Q: The target is the multiple antibiotic resistance protein MarR, with this sequence: MNKLRQGGFLMARIHQVSGRVFAGRLRGAGIEINPAQGRILFALWQQDGIPIQTLKERTSLEKSTLTSMLDRLEEAGFVRRRPSLRDRRQILIERTDKDLALERAYTAVSREMTDLYYRGFGDEEIERFESYLRRIFENLDRAEKEEKA
The starting design is a two-helix minibinder: MTLEELDKKIEEIYKLFGKFEKKLKKAAKKSGGSSEEALEYLLHALSVLFDRFMFFANEWLQAKQ

Modelled complex:
């Protein structure tokens, strides 16, 4: 073994550093949402104004957990509860203007990360690089499926 | 990927969150001192699942634009 390959080491380091940079930029933009709250908010970004029962089913959260997190999100101003006009026994969870601003801020940070990641690369370089990564993934995915067979 | 394809991927991930989190809760409650290996495996699996969620959620936000 005369040559040590660095690909795996580099990929691990890139993932770790990217995560820290992303977290830092989110904090700099004032975004302080924990992962569980993010799962709830993203479901509302996909579909606003849905019943609590639908949100529970969508996110696969237990009711007590979802209720507690919704209380915190409502107190923070990201969501509001409103009775359904069609079925008064249903409570709808609606997005607020603060949440709409949150989605825009998060999206902007996400774009900044993409731009930072490939800064200085041409389109053909990016496509080639990603094709190599895909080949490695396919090799590993095949190996994993064979182990489960 | 289209928004429809991304929605489907995200739906699968939400279901997996429920599945693994339920297993984690059951493992922690059952023994009070369940095998550290079982809890470590489930925590690792949830960490990987969250990374996948973040990837597809970010792709969804980009595609929505």
């Amino acid at each position: 073994m005369n040559k040590l390959r660095q690909g795996g080491f580099l990929m691990a380091r890139i993932h770790q550093v990217s995560g820290r940079v992303f977290a830092g930029r989110l904090r700099g933009a004032g975004i302080e949402i924990n992962p569980a709250q993010g799962r709830i908010l993203f479901a509302l970004w996909q579909q606003d104004g849905i019943p609590i029962q639908t949100l529970k089913e969508r996110t696969s959260l237990e009711k007590s957990t979802l209720t507690s997190m919704l209380d915190r999100l409502e107190e923070a101003g990201f969501v509001r509860r409103r009775p359904s006009l069609r079925d008064r026994r249903q409570i709808l969870i609606e997005r607020t203007d603060k949440d709409l601003a949150l989605e825009r801020a998060y999206t902007a940070v996400s774009r900044e990360m993409t731009d930072l990641y490939y800064r200085g690369f041409g389109d053909e370089e990016i496509e080639r690089f990603e094709s190599y990564l895909r080949r490695i993934f396919e090799n590993l995915d095949r190996a994993e499926k064979e182990e489960k067979a | 990927m289209t928004l429809e394809e991304l929605d489907k991927k995200i739906e699968e991930i939400y279901k997996l969150f429920g599945k693994f989190e339920k297993k984690l809760k059951k493992a922690a409650k059952k023994s009070g001192g369940s095998s550290e290996e079982a809890l470590e495996y489930l925590l690792h699996a949830l960490s990987v699942l969250f990374d996948r969620f973040m990837f597809f959620a970010n792709e969804w936000l980009q595609a929505k634009q």
Where do they meet?

A: On a mostly helical face of MarR. The binder's first helix runs past target Q46, F42, R39, T59 and E62, while its second covers target P35, F42, W45 and Y106. All structures here are computed, and binding changes come from a model's assessment of each interface, not from measurement.

Q: The first candidate has G18T and F53Q. Binder G18 grazes target S60, and F53 rests against target R39 and F42. What happens?

A: Predicted binding is sharply reduced, with no reliable placement of the binder. Glutamine may be a poor partner for the target's aromatic F42, though threonine could also crowd the site.

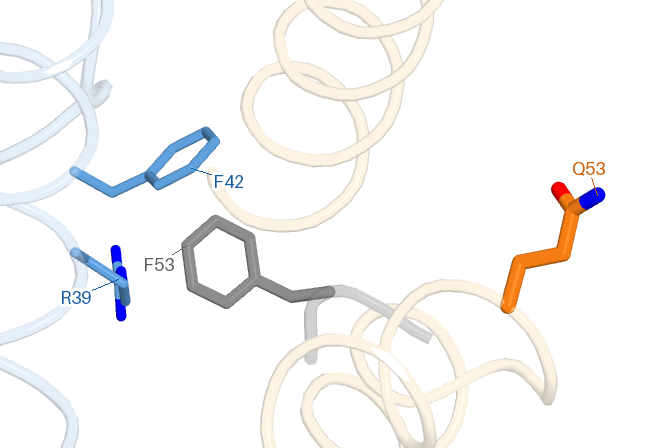
F53Q overlaid on the earlier pose near R39 and F42, with the old side chain gray, the new one orange and target residues blue. Dashes in these pictures mark polar contacts in a single prediction; a bond that most other predictions lack is treated as absent in the text.

Q: What about M54Y and W60I? Binder M54 touches target Y106, and W60 spans target F42, W45 and Q46.

A: The pair is predicted to destabilize the complex greatly, leaving its arrangement uncertain. Isoleucine probably cannot cover as much as tryptophan's broad rings, but M54Y may share the blame.

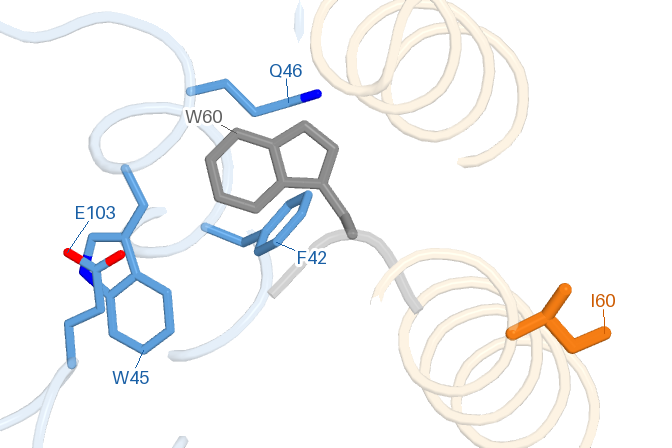
W60I overlaid on the earlier pose, with target F42, W45, Q46 and E103.

Q: Take F17M, A28K, Q62E and Q65N. Binder F17 lies against target R39, A28 has no regular partner, Q62 skims target S110, R111 and T114, and Q65 touches target T107 and R111.

A: Predicted binding is improved, and this becomes the current lead. Binder E62 forms a salt bridge with target R111, which N65 only brushes. M17 keeps the contact with target R39, K28 finds no partner, and binder Y14 loses a hydrogen bond to the backbone of target A43. The new charge pair may help, but no substitution is isolated.

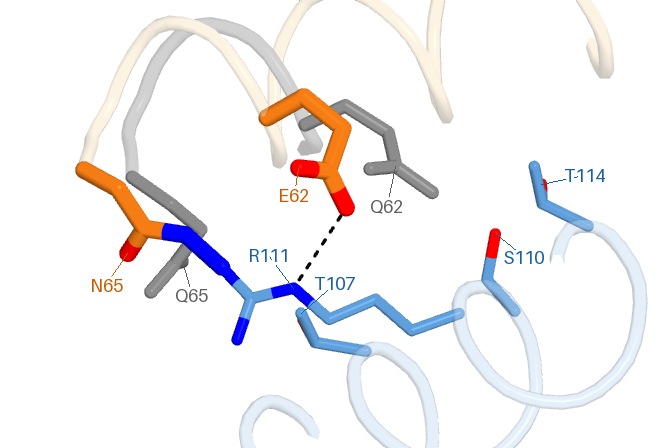
Q62E and Q65N beside target T107, S110, R111 and T114.

Q: And S34A with F50W? Binder S34, in the loop, makes no lasting contact, while F50 sits against target P35.

A: This candidate is predicted to bind more tightly and takes over as the current lead. A34 stays clear of MarR, and W50 still meets target P35. A wider aromatic face plausibly suits the proline ring, although the loop substitution could matter too.

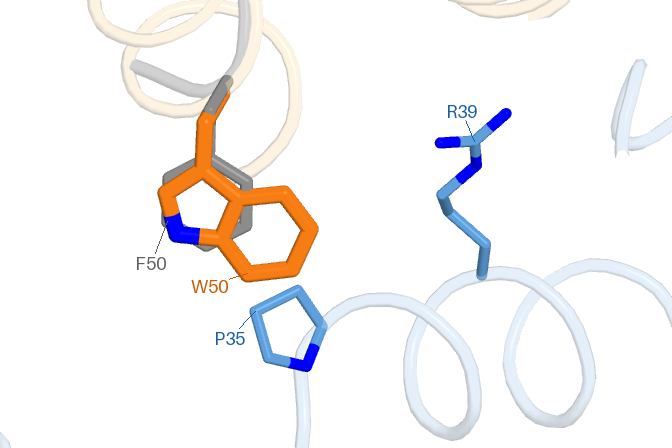
F50W near target P35 and R39.

Q: Consider I10V, K15M, M17F and E62N. Binder I10 touches target F42, K15 grazes target S60, M17 meets target R39, and E62 pairs with target R111.

A: A large loss is predicted, without a dependable pose. Valine shortens a hydrophobic side chain and asparagine removes a charge, either of which might weaken the interface.

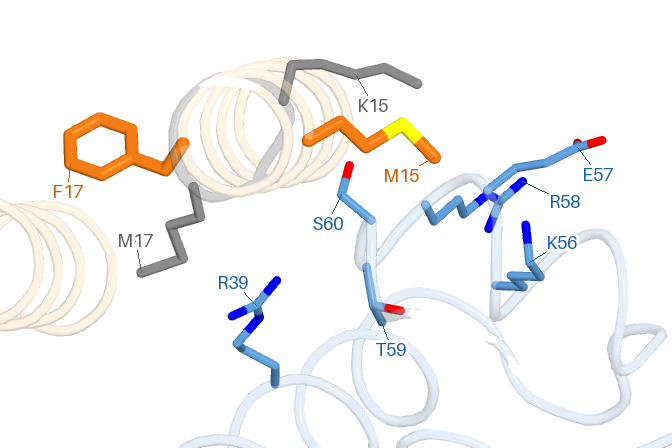
M17F and K15M overlaid on the earlier pose, near target R39 and K56 through S60.

Q: How do K25S and D51H fare? Binder K25 forms a salt bridge with target E62, and D51 hydrogen-bonds to target H15.

A: They are expected to hurt badly. S25 has no steady partner, and H51 touches target H15 without the hydrogen bond. Giving up these polar interactions together is a likely cause.

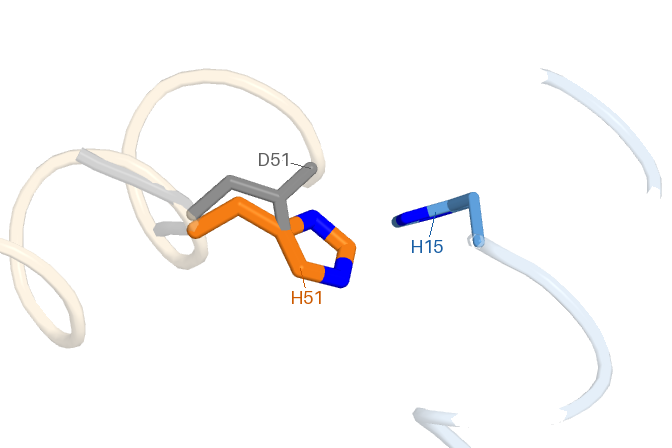
D51H beside target H15.

Q: What of I10F, Y14G, N58Q and L61Q? Binder I10 meets target F42. Y14 touches target R39, R58 and T59, with hydrogen bonds to R39 and S60. N58 hydrogen-bonds to target Y106, and L61 nestles among target W45, E103 and Y106.

A: Predicted binding falls steeply, and the binder cannot be placed with confidence. Putting polar glutamine between the target's aromatic rings may be costly, as may the other changes in size.

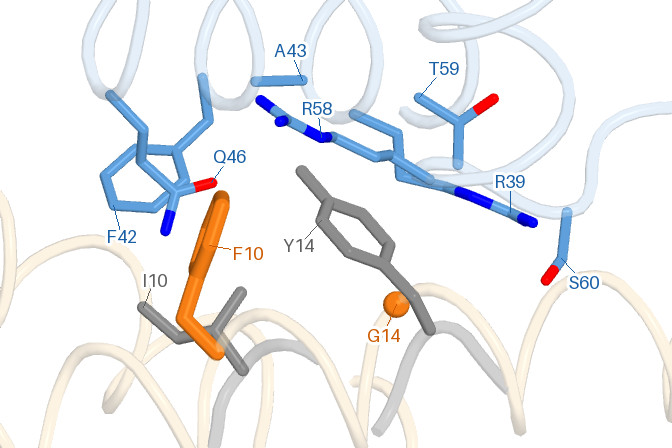
Y14G and I10F overlaid on the earlier pose, near target R39, F42, Q46 and T59.

Q: Suppose A57T joins E62Q. Binder A57 sits against target F42, and E62 has its salt bridge to target R111.

A: The candidate is predicted to bind more weakly. T57 still touches target F42, while Q62 trades the salt bridge for a hydrogen bond to target S110. The lost charge or threonine's branched shape could be responsible.

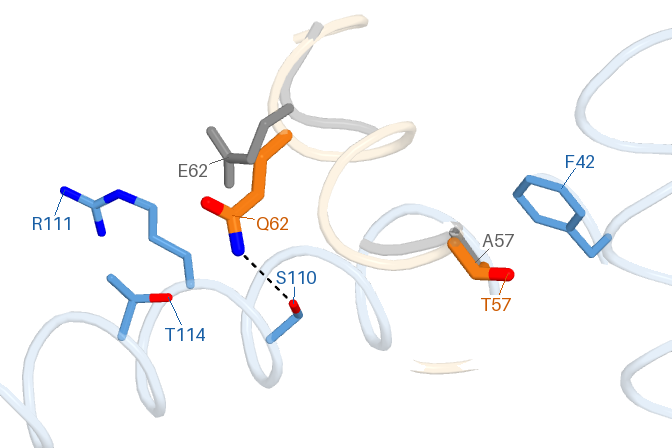
E62Q and A57T with target F42, S110, R111 and T114.

Q: And Y14F with A57P? Binder Y14 hydrogen-bonds to the backbone of target R39, and A57 faces target F42.

A: Predicted binding is greatly reduced, and the pose is unreliable. Phenylalanine lacks tyrosine's hydroxyl, but proline could be the larger problem, since it tends to break a helix.

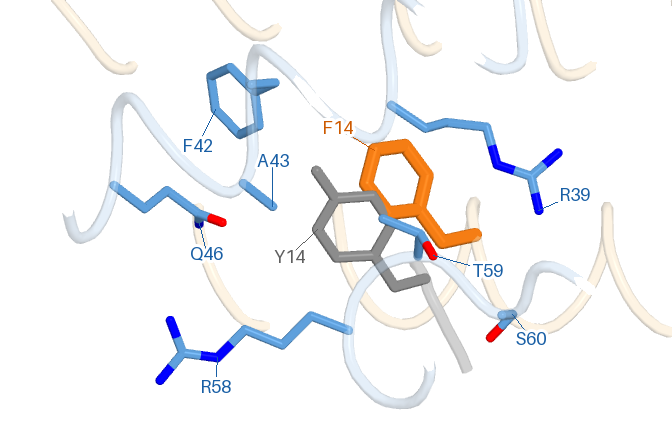
Y14F near target R39, F42, R58, T59 and S60.

Q: Another candidate combines I10V, E21Y, D51S and F53L. Binder I10 and F53 touch target F42, E21 forms a salt bridge with target R39, and D51 bonds to target H15.

A: These are predicted to destabilize the complex severely, with no trustworthy arrangement. They shrink the hydrophobic cover over target F42 and remove the charge facing R39, and both may contribute.

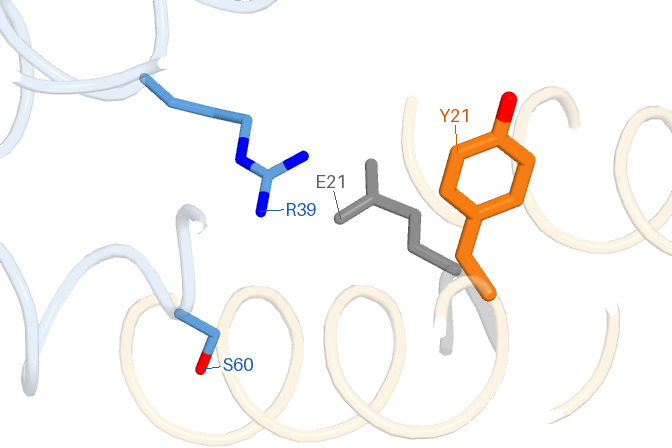
E21Y overlaid on the earlier pose, with target R39 and S60.

Q: What do A57L and K64G do? Binder A57 abuts target F42, while K64 pairs with target E103 close to the like-charged R95.

A: They bring a large predicted loss and an uncertain pose. Leucine may not fit where alanine does. Glycine removes any repulsion from target R95, but also the salt bridge, and may loosen the helix end.

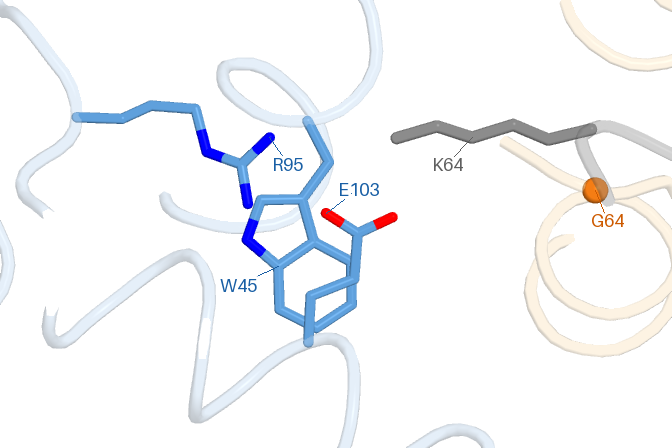
K64G overlaid on the earlier pose, with target W45, R95 and E103.

Q: How about Y14Q and D51H? Binder Y14 lies along target R39, R58 and T59, and D51 bonds to target H15.

A: Much weaker binding is predicted. Q14 hydrogen-bonds to target R39 and touches T59, but H51 loses steady contact, and binder E62 loses its salt bridge to target R111. Both candidates with D51H fare badly, which casts suspicion on the histidine without isolating it.

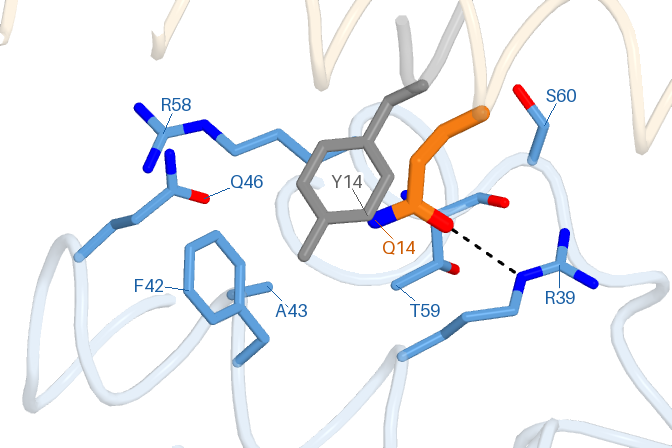
Y14Q among target R39, F42, R58, T59 and S60.

Q: Consider M17I and A57R. Binder M17 touches target R39, and A57 touches target F42.

A: The pair is expected to hurt greatly, and no convincing pose emerges. A long, charged arginine seems ill suited to a snug spot against an aromatic ring, though isoleucine's effect is unknown.

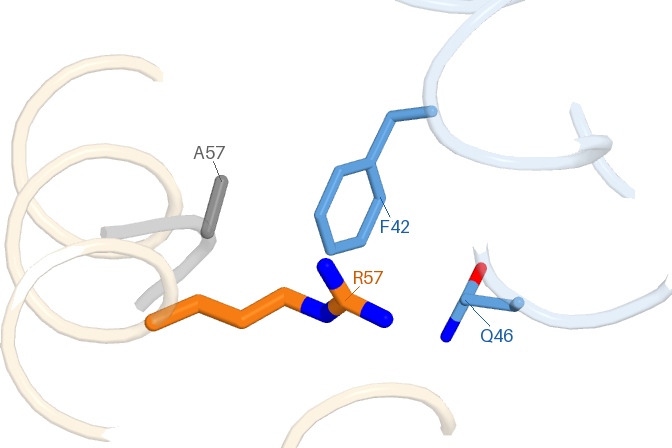
A57R overlaid on the earlier pose, with target F42 and Q46.

Q: What about Y14P and K25R? Binder Y14 reaches target R39, R58, T59 and S60, and K25 pairs with target E62.

A: Predicted binding is reduced. R25 preserves the salt bridge, while P14 touches only target T59. Binder I10 and W60 leave target F42 as L61 moves onto it, and binder E62 loses its bridge to target R111. Proline may distort the first helix and shift the fit.

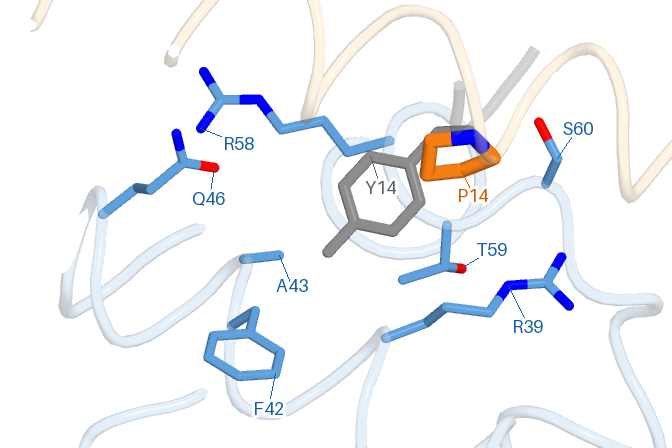
Y14P near target R39, F42, R58, T59 and S60.

Q: And Y14T with N58G? Binder Y14 has those same partners, and N58 hydrogen-bonds to target Y106.

A: This is a predicted gain, and it becomes the current lead. T14 touches only target T59, and the G58 backbone hydrogen-bonds to target S110. Binder W50 gains target N34 and G38, and F53 also reaches G38. Meanwhile binder D51 leaves target H15, and binder E62 loses its bridge to target R111. Smaller side chains may let the helices settle differently, with the new fit outweighing those losses.

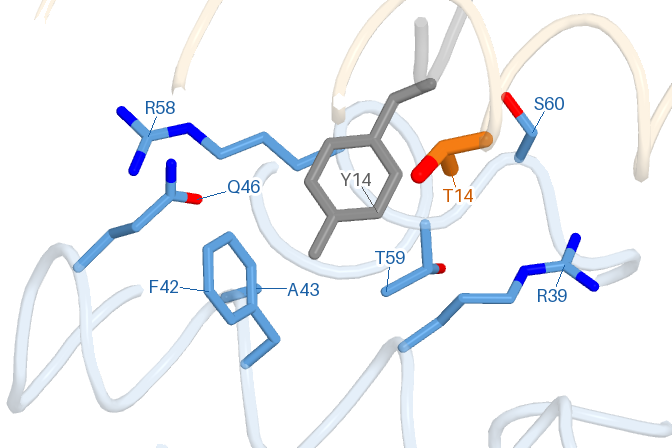
Y14T near target R39, F42, R58, T59 and S60.

Q: Take A57Q and E62Q. Binder A57 meets target F42, while E62 now hydrogen-bonds to target S110 and touches R111.

A: Weaker binding is predicted. Yet Q57 touches target F42 and W45 and hydrogen-bonds to Y106, Q62 bonds to target S110 and T114, and binder K64 bonds to the backbone of target W45. These added contacts do not explain the loss.

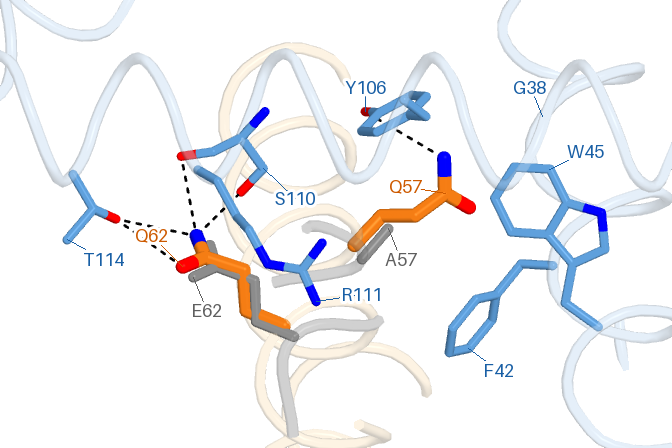
E62Q and A57Q with target F42, W45, Y106, S110, R111 and T114.

Q: What of M54V, A57P, E62M and N65D? The binder's M54 backbone bonds to target Y106, A57 meets target F42, E62 bonds to target S110, and N65 skims target T107 and R111.

A: Predicted binding drops heavily, with the binder's position in doubt. Proline again interrupts the second helix, a plausible cause, though methionine also gives up a side-chain hydrogen bond.

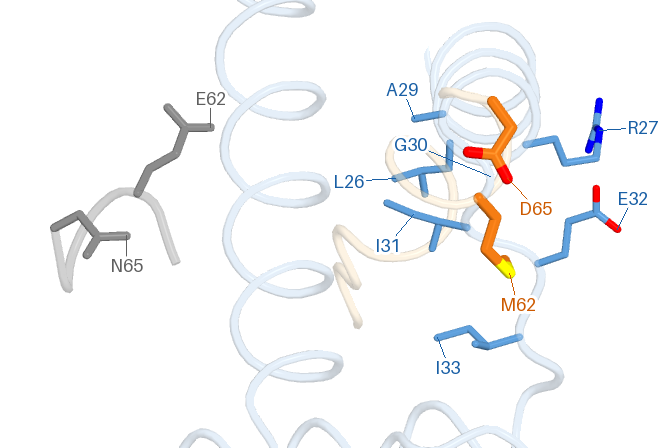
E62M and N65D overlaid on the earlier pose, with target L26, R27 and A29 through I33.

Q: How do I10H and G18L fare? Binder I10 rests on target F42, and G18 brushes target R39 and S60.

A: They are predicted to destabilize the complex substantially. H10 still touches target F42, and L18 presses against target S60. The contacts alone do not account for this, though histidine's polarity or leucine's bulk might.

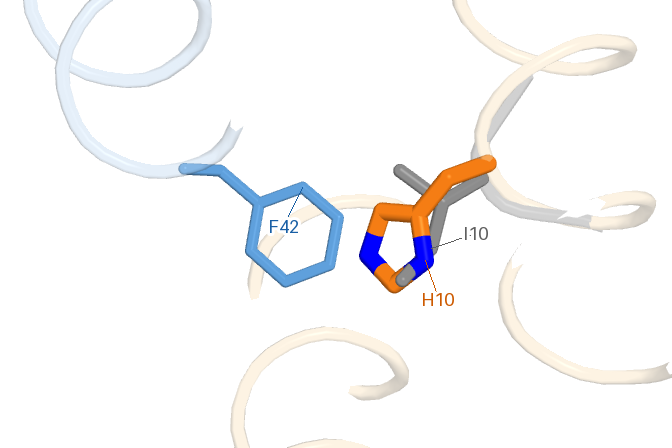
I10H beside target F42.

Q: Which design comes out best overall?

A: The one carrying F17M, A28K, Q62E, Q65N, S34A, F50W, Y14T and N58G, which is predicted to bind far more tightly than the start, with a confidently modelled interface. Its sequence is: MTLEELDKKIEEITKLMGKFEKKLKKAKKKSGGASEEALEYLLHALSVLWDRFMFFAGEWLEAKN

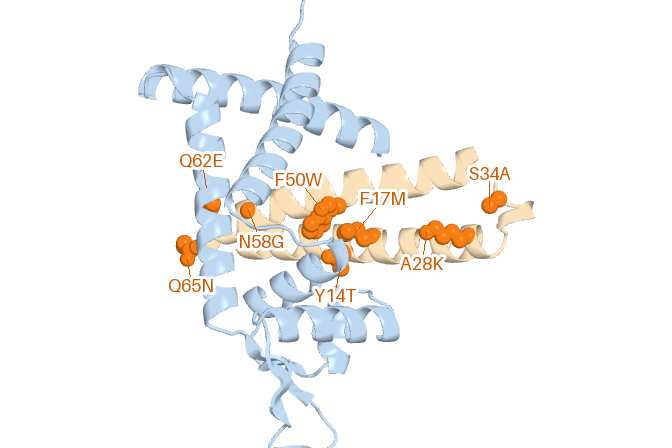
The final complex, with the target pale blue, the binder pale orange and side chains that differ from the start as orange spheres.

Q: What does this target want from a binder?

A: The predictions favor a hydrophobic center around target F42: isoleucine at binder position 10, aromatic rings at 53 and 60, and a small alanine at 57. On either side, binder W50 covers target I33 to P35 and G38, and L61 fills the space by target W45 and Y106. Small residues at binder 14 and 58 are favored as a pair.

Around that center, the best design has complementary polar groups: binder D7 with target Q46, E21 with target R39, K25 with target E62, K64 with target E103, and binder E62 near target S110 and R111.

The predictions argue against proline in the helices, larger residues at binder 57, histidine at 51, and replacing I10, F53 or W60. Every candidate changes several residues, so these are patterns rather than isolated effects, and extra contacts alone do not ensure better predicted binding.